User: The target is the citrate lyase acyl carrier protein from Lutibacter: MEIIRKSQSGSFESSDIIILIEPVEPNSGRNIDIDSSVMLEYGTTIKELIISKLDSYNISDIHLIAKDKGALELTINARLETAIKRACNIQKATMA
The starting binder is a nanobody, numbered sequentially along its chain: EVQLVESGGGLVQAGGSLRLSCVASGITIEKDFMAWYRQPPGNERDWVATIVKKSIFYADSVKGRFTVSRDNAKNTLYLQMNSLEPEDTATYYCWDFDDDIWGQGTLVTVSS

Predicted structure:
């Protein structure tokens, strides 16, 4: 799957996360920028959730910016899903 | 001492243009995650546009008509609004995520 347009999901409120996505040149890889109000304890968890979601969609080339105000994992996953779907034209034809 | 001050709002006819300014004082906004939001009369705040470093994101409703820029020398964020429609009538706010600060807003009224 490819990132073909810019997208945003989430909000500025407490216990939420803003996800921004933009396309990059093919074969540029993943550029993931995370800023969290609880970064010391939670930043690794947020990155793992992002990586897991990108892996599930087989997304190789992306610029993703996450600005977290203490979102729960369920909220993070939901905002990631929304932002990715908004940024893609998804064709689910791959069997691998 | 730390504040954002919006200006440039006013009354404009449909099809017209306005440029809003958001001047920061007490902080430096270079590369900050900043956004423009708007609140139509009697409604909740709606996202308009976001700037982070050199990347700019727009709501679908304003894409192609509004342009965000940042002048680091003047410590100012701009919103250039073209082809204004009555639906653009709102109080416009700038917001800095990194310092969690809102401005007081500037009113834009678009008449038909």
């Amino acid at each position: 799957m490819e990132i073909i347009r810019k997208s945003q999901s989430g909000s500025f409120e407490s216990s939420d996360i803003i996800i921004l996505i933009e396309p990059v040149e093919p074969n540029s890889g993943r550029n993931i920028d995370i800023d969290s109000s609880v970064m010391l304890e939670y930043g690794t968890t947020i990155k793992e959730l992002i990586i897991s979601k990108l892996d599930s969609y087989n997304i190789s080339d992306i610029h993703l910016i996450a600005k977290d105000k203490g979102a729960l994992e369920l909220t993070i996953n939901a905002r990631l899903e929304t932002a990715i779907k908004r940024a893609c034209n998804i064709q689910k034809a791959t069997m691998a | 001492e730390v504040q954002l001050v919006e200006s440039g709002g006013g009354l404009v006819q449909a099809g017209g243009s306005l440029r809003l300014s958001c001047v920061a004082s007490g902080i430096t906004i270079e590369k900050d995650f900043m956004a423009w939001y708007r609140q139509p009369p009697g409604n909740e705040r709606d996202w308009v546009a976001t700037i982070v470093k050199k990347s700019i994101f727009y709501a679908d409703s304003v894409k192609g008509r509004f342009t965000v820029s940042r002048d680091n020398a003047k410590n100012t964020l701009y919103l250039q609004m073209n082809s204004l429609e009555p639906e653009d009538t709102a109080t416009y706010y700038c917001w800095d995520f990194d310092d969690d600060i809102w401005g007081q807003g500037t009113l834009v009224t678009v008449s038909s």

Expert: All structures and binding changes here are a computational model's predictions, not observations.

User: Hypothetically, would F57L make this nanobody worse at binding the target or better?

Expert: Worse, by prediction. F57, in CDR2, rests against the target's K6 and L20. With leucine, no reliable binding pose emerges, perhaps because it cannot cover that surface as a flat ring does. The starting design stays.

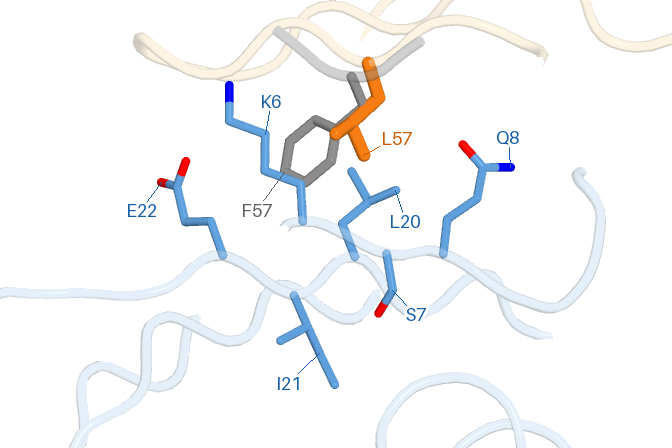
F57L near the target's K6 and L20, with the old side chain gray, the new one orange and target residues blue. Here and below, any dashes link polar atoms that lie close in one sampled model; the text follows the consensus of the predictions, so the two can differ.

User: What happens to binding if we go with F57V?

Expert: Predicted binding gets weaker. Valine is shorter still and may not reach the target's K6 and L20, though the pose is too uncertain to tell.

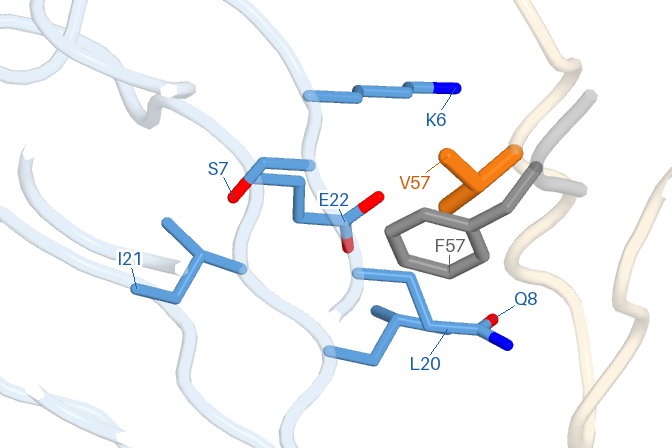
F57V beside the target's K6, L20 and I21.

User: Is F57T with D98Y an improvement or a regression over the best design so far?

Expert: A predicted regression. D98Y, in CDR3, removes a negative charge near the target's D35, which could help in principle, but the ring at 57 goes too. Without a dependable pose, their effects cannot be separated.

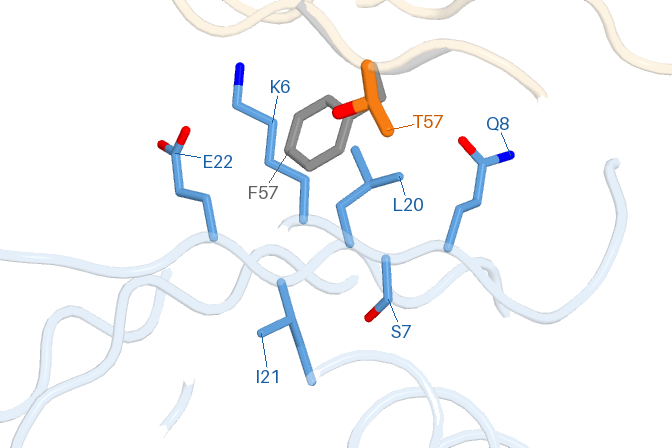
F57T laid onto the earlier pose, near the target's K6 and L20.

User: Would I56Q with F57T make binding worse or better?

Expert: Worse in the model, again with no clear pose. I56 hydrogen-bonds to the target's K6 through its backbone, which glutamine could also do, so losing F57 is the likelier cause.

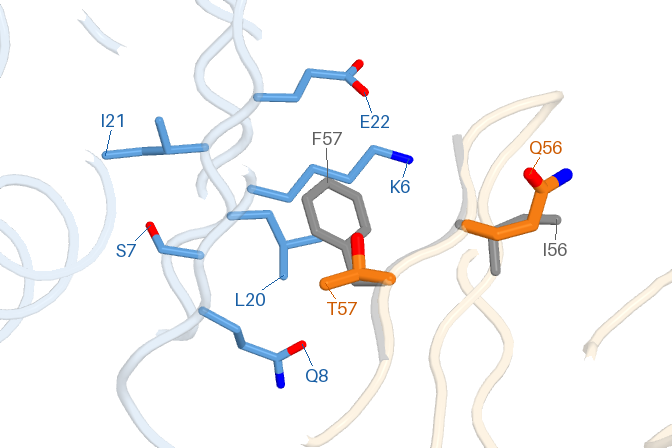
I56Q and F57T laid onto the earlier pose, near the target's K6 and L20.

User: What happens with F57L and F97L together?

Expert: Binding is expected to weaken. F97, in CDR3, lies against the target's K67 and K69, and the variant finds no convincing pose. F57L already does that alone, so this says little about position 97. The starting design remains the best so far.

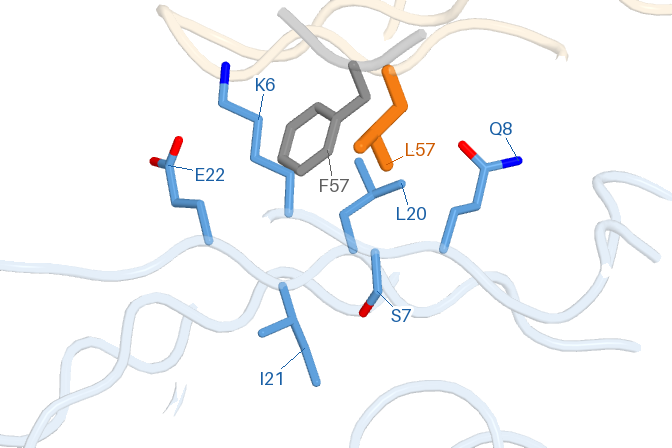
F57L among the target's K6, L20 and E22.

User: Is F33L an improvement or a regression?

Expert: A predicted improvement. F33, in CDR1, touches the target's I18, L20 and K67, while leucine keeps only K67. However, the binder's T50 and V52 now reach L20, and its W47 hydrogen-bonds to the target's Q8. The smaller side chain may let these neighbors settle closer, outweighing a lost salt bridge from the binder's D100 to K69. F33L carries forward.

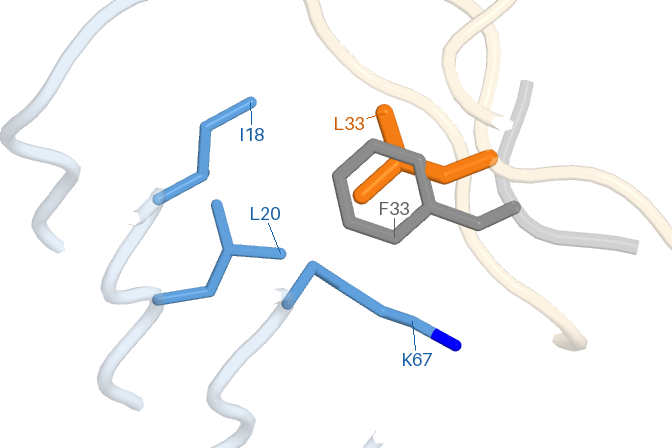
F33L beside the target's I18, L20 and K67.

User: Would I56T with W95I make it worse or better?

Expert: Better, the model predicts. T56 keeps the backbone hydrogen bond to the target's K6. In CDR3, I95 retains the target's F12 but gives up I18. The binder's F57 gains S7, F97 gains F12, and D98 trades a backbone hydrogen bond to K69 for a salt bridge with K67, while V52 loses L20 and F57 loses E22. Neither mutation can take sole credit, and both are kept.

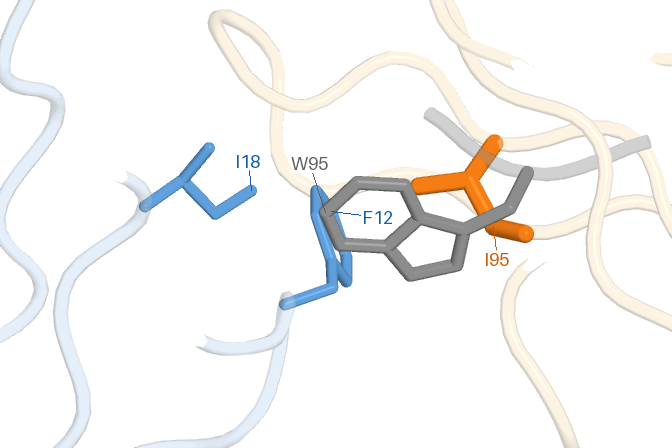
W95I beside the target's F12 and I18.

User: What happens if we go with Y58H and I95W?

Expert: Computed binding gets weaker. Position 58, in CDR2, has no steady contact with either side chain. W95 regains the target's I18, but the binder's T50 loses L20. The bulky ring might hinder close seating, though Y58H could also contribute. Neither is kept.

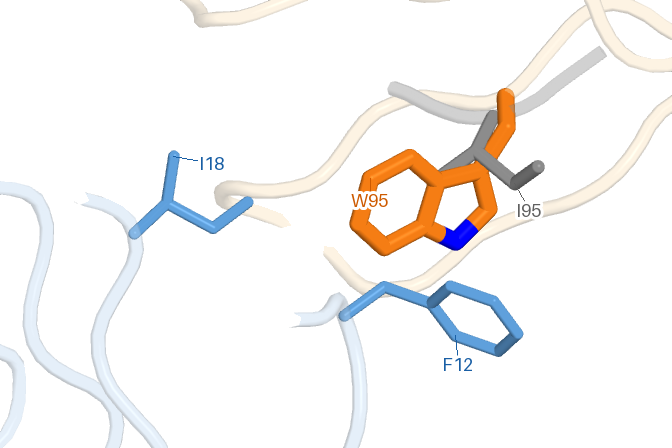
I95W with the target's F12 and I18.

User: Is S55H an improvement or a regression?

Expert: A regression, as modelled. S55, in CDR2, hydrogen-bonds to the target's E22. Histidine keeps that bond and adds packing against E22 and H63, but the binder's F57 loses the target's S7. The larger residue may nudge the loop out of place, so serine stays.

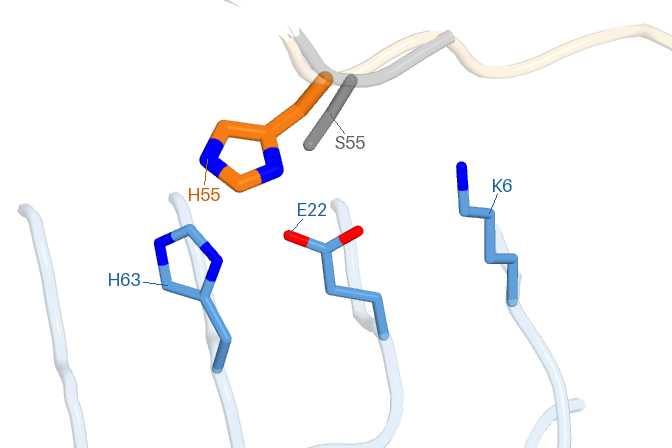
S55H near the target's K6, E22 and H63.

User: Hypothetically, would F97E make binding worse or better?

Expert: Far worse, by prediction. F97 now touches the target's F12, I18, K67 and K69, with a backbone hydrogen bond to K69. Glutamate keeps F12 and forms a salt bridge with K69, but loses the rest, and the binder's F57 leaves S7. In this pose, the charge pair apparently cannot replace the ring's broad packing. The mutation is dropped.

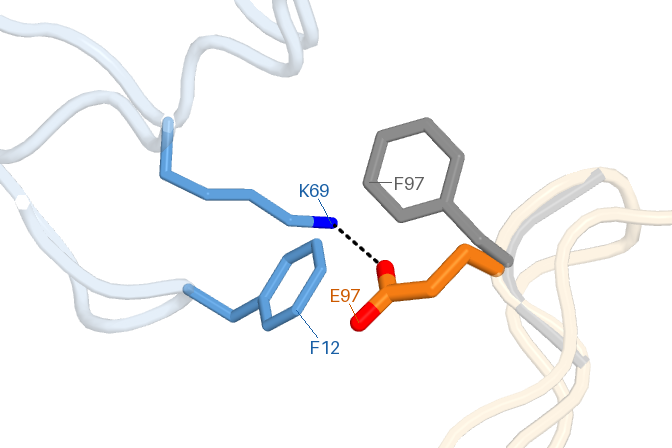
F97E near the target's F12 and K69, with the old binder laid onto the new pose.

User: What happens if we combine V52T and F97E?

Expert: Predicted binding improves greatly, and the pose shifts. V52, in CDR2, only grazes the target's L20 and I65, whereas threonine packs against E22 and hydrogen-bonds to it. E97 gives up the ring's contacts for a salt bridge with K67. The binder's Y37 also bonds to K67, and its L33 moves from K67 to the target's D33 and I65, while W47 and T50 lose contacts with Q8.

Since F97E alone fares so poorly, V52T makes the difference here, plausibly by anchoring a pose that suits glutamate. Its effect alone is unknown. This becomes the best design so far.

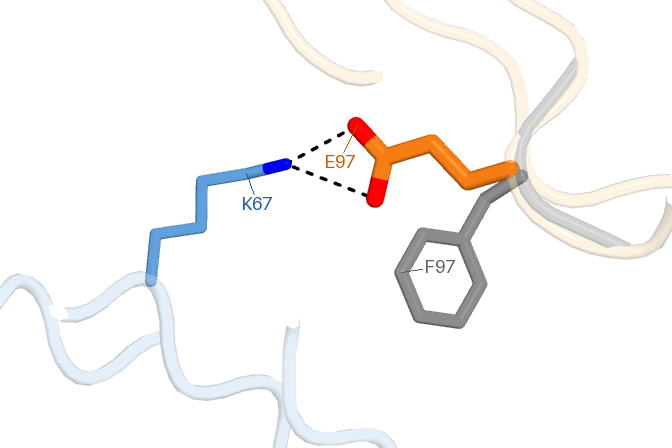
F97E near the target's K67, with the old binder laid onto the new pose.

User: Is I95W an improvement or a regression on that design?

Expert: Neither; it is predicted to perform on par. I95 has no steady contact in this pose, and tryptophan reaches the target's D35 without evident benefit. I95 stays.

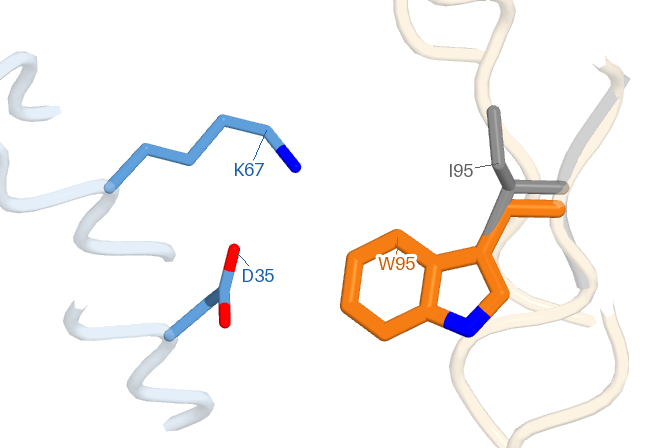
I95W near the target's D35 and K67.

User: Would T50R make it worse or better?

Expert: Worse, in the prediction. T50, in CDR2, sits against the target's L20. Arginine keeps that, adds I18 and hydrogen-bonds to Q8, but the pose shifts. The binder's L33 swaps the target's D33 and I65 for L20 and K67, and its Y37 loses F12. The long, charged side chain probably fits this nonpolar patch poorly, so T50 remains.

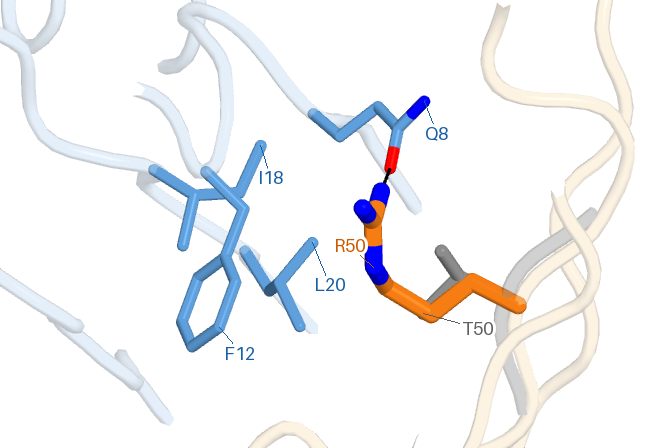
T50R near the target's Q8, I18 and L20, with the old binder laid onto the new pose.

User: What happens with A35Q and F57I?

Expert: Expected binding gets much weaker, and no trustworthy pose remains. The binder's A35, in CDR1, just brushes the target's K67, while F57 covers K6, L20 and I21. Glutamine may crowd the interface, but the result also fits every earlier replacement of F57. Both are dropped.

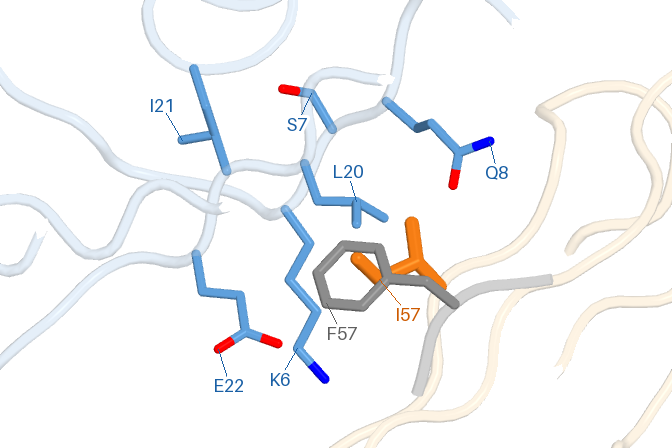
F57I beside the target's K6, L20 and I21.

User: Is D32H with Y58H an improvement or a regression?

Expert: Neither; predicted binding is about the same. Position 32, in CDR1, makes no steady contact before or after. Position 58 now hydrogen-bonds to the target's Q8 through its backbone, which histidine preserves. The best design so far is unchanged.

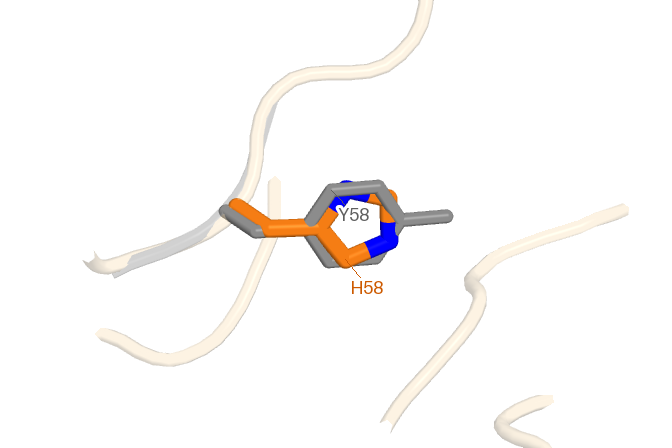
Y58H, with no target residue close enough to be drawn.

User: Would T52R make binding worse or better?

Expert: Far worse, according to the model. Arginine abandons threonine's contacts with the target's E22 and forms a salt bridge with D33. The pose shifts, bringing some new packing, but the binder's L33 loses D33 and I65, and its Y37 loses the bond to K67. This supports the idea that a short polar residue at 52 holds the arrangement together.

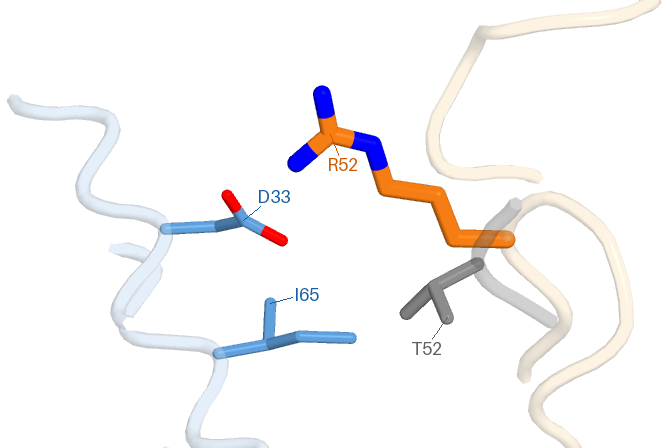
T52R near the target's D33 and I65, with the old binder laid onto the new pose.

User: Which design is best overall, and what does this target want?

Expert: The best carries F33L, V52T, I56T, W95I and F97E. It has a confidently modelled interface and is predicted to bind far better than the start: EVQLVESGGGLVQAGGSLRLSCVASGITIEKDLMAWYRQPPGNERDWVATITKKSTFYADSVKGRFTVSRDNAKNTLYLQMNSLEPEDTATYYCIDEDDDIWGQGTLVTVSS

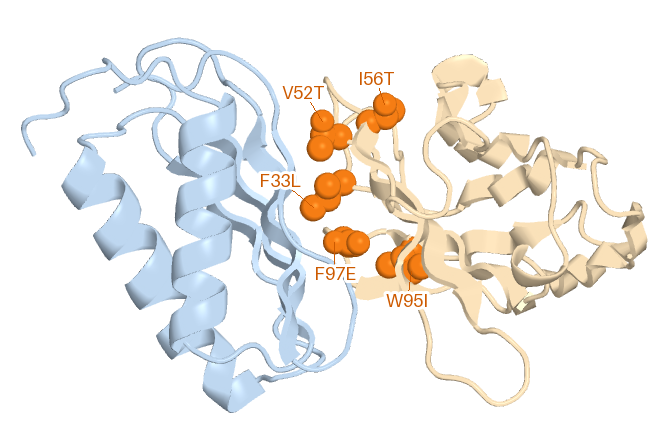
The final complex, with the target pale blue, the binder pale orange and side chains that differ from the start as orange spheres.

The predictions favor a nonpolar center, with the binder's F57 on the target's K6, L20 and I21, its framework W47 on F12, I18, L20 and K67, and a compact T50 on L20. Leucine suits binder position 33, ending up against the target's D33 and I65.

Around that center, they favor small hydroxyl side chains at 52 and 55 for the target's E22. They also favor acidic partners for its lysines, with the binder's E44 pairing with K69 and E97 with K67, which Y37 also hydrogen-bonds. Positions 56 and 58 bond to the target's K6 and Q8 through their backbones, so their side chains appear less constrained.

They argue against replacing F57 with smaller nonaromatic residues, putting arginine at 50 or 52 or histidine at 55, and using E97 without T52. An added contact or salt bridge seems worthwhile only when the rest of the interface stays well seated.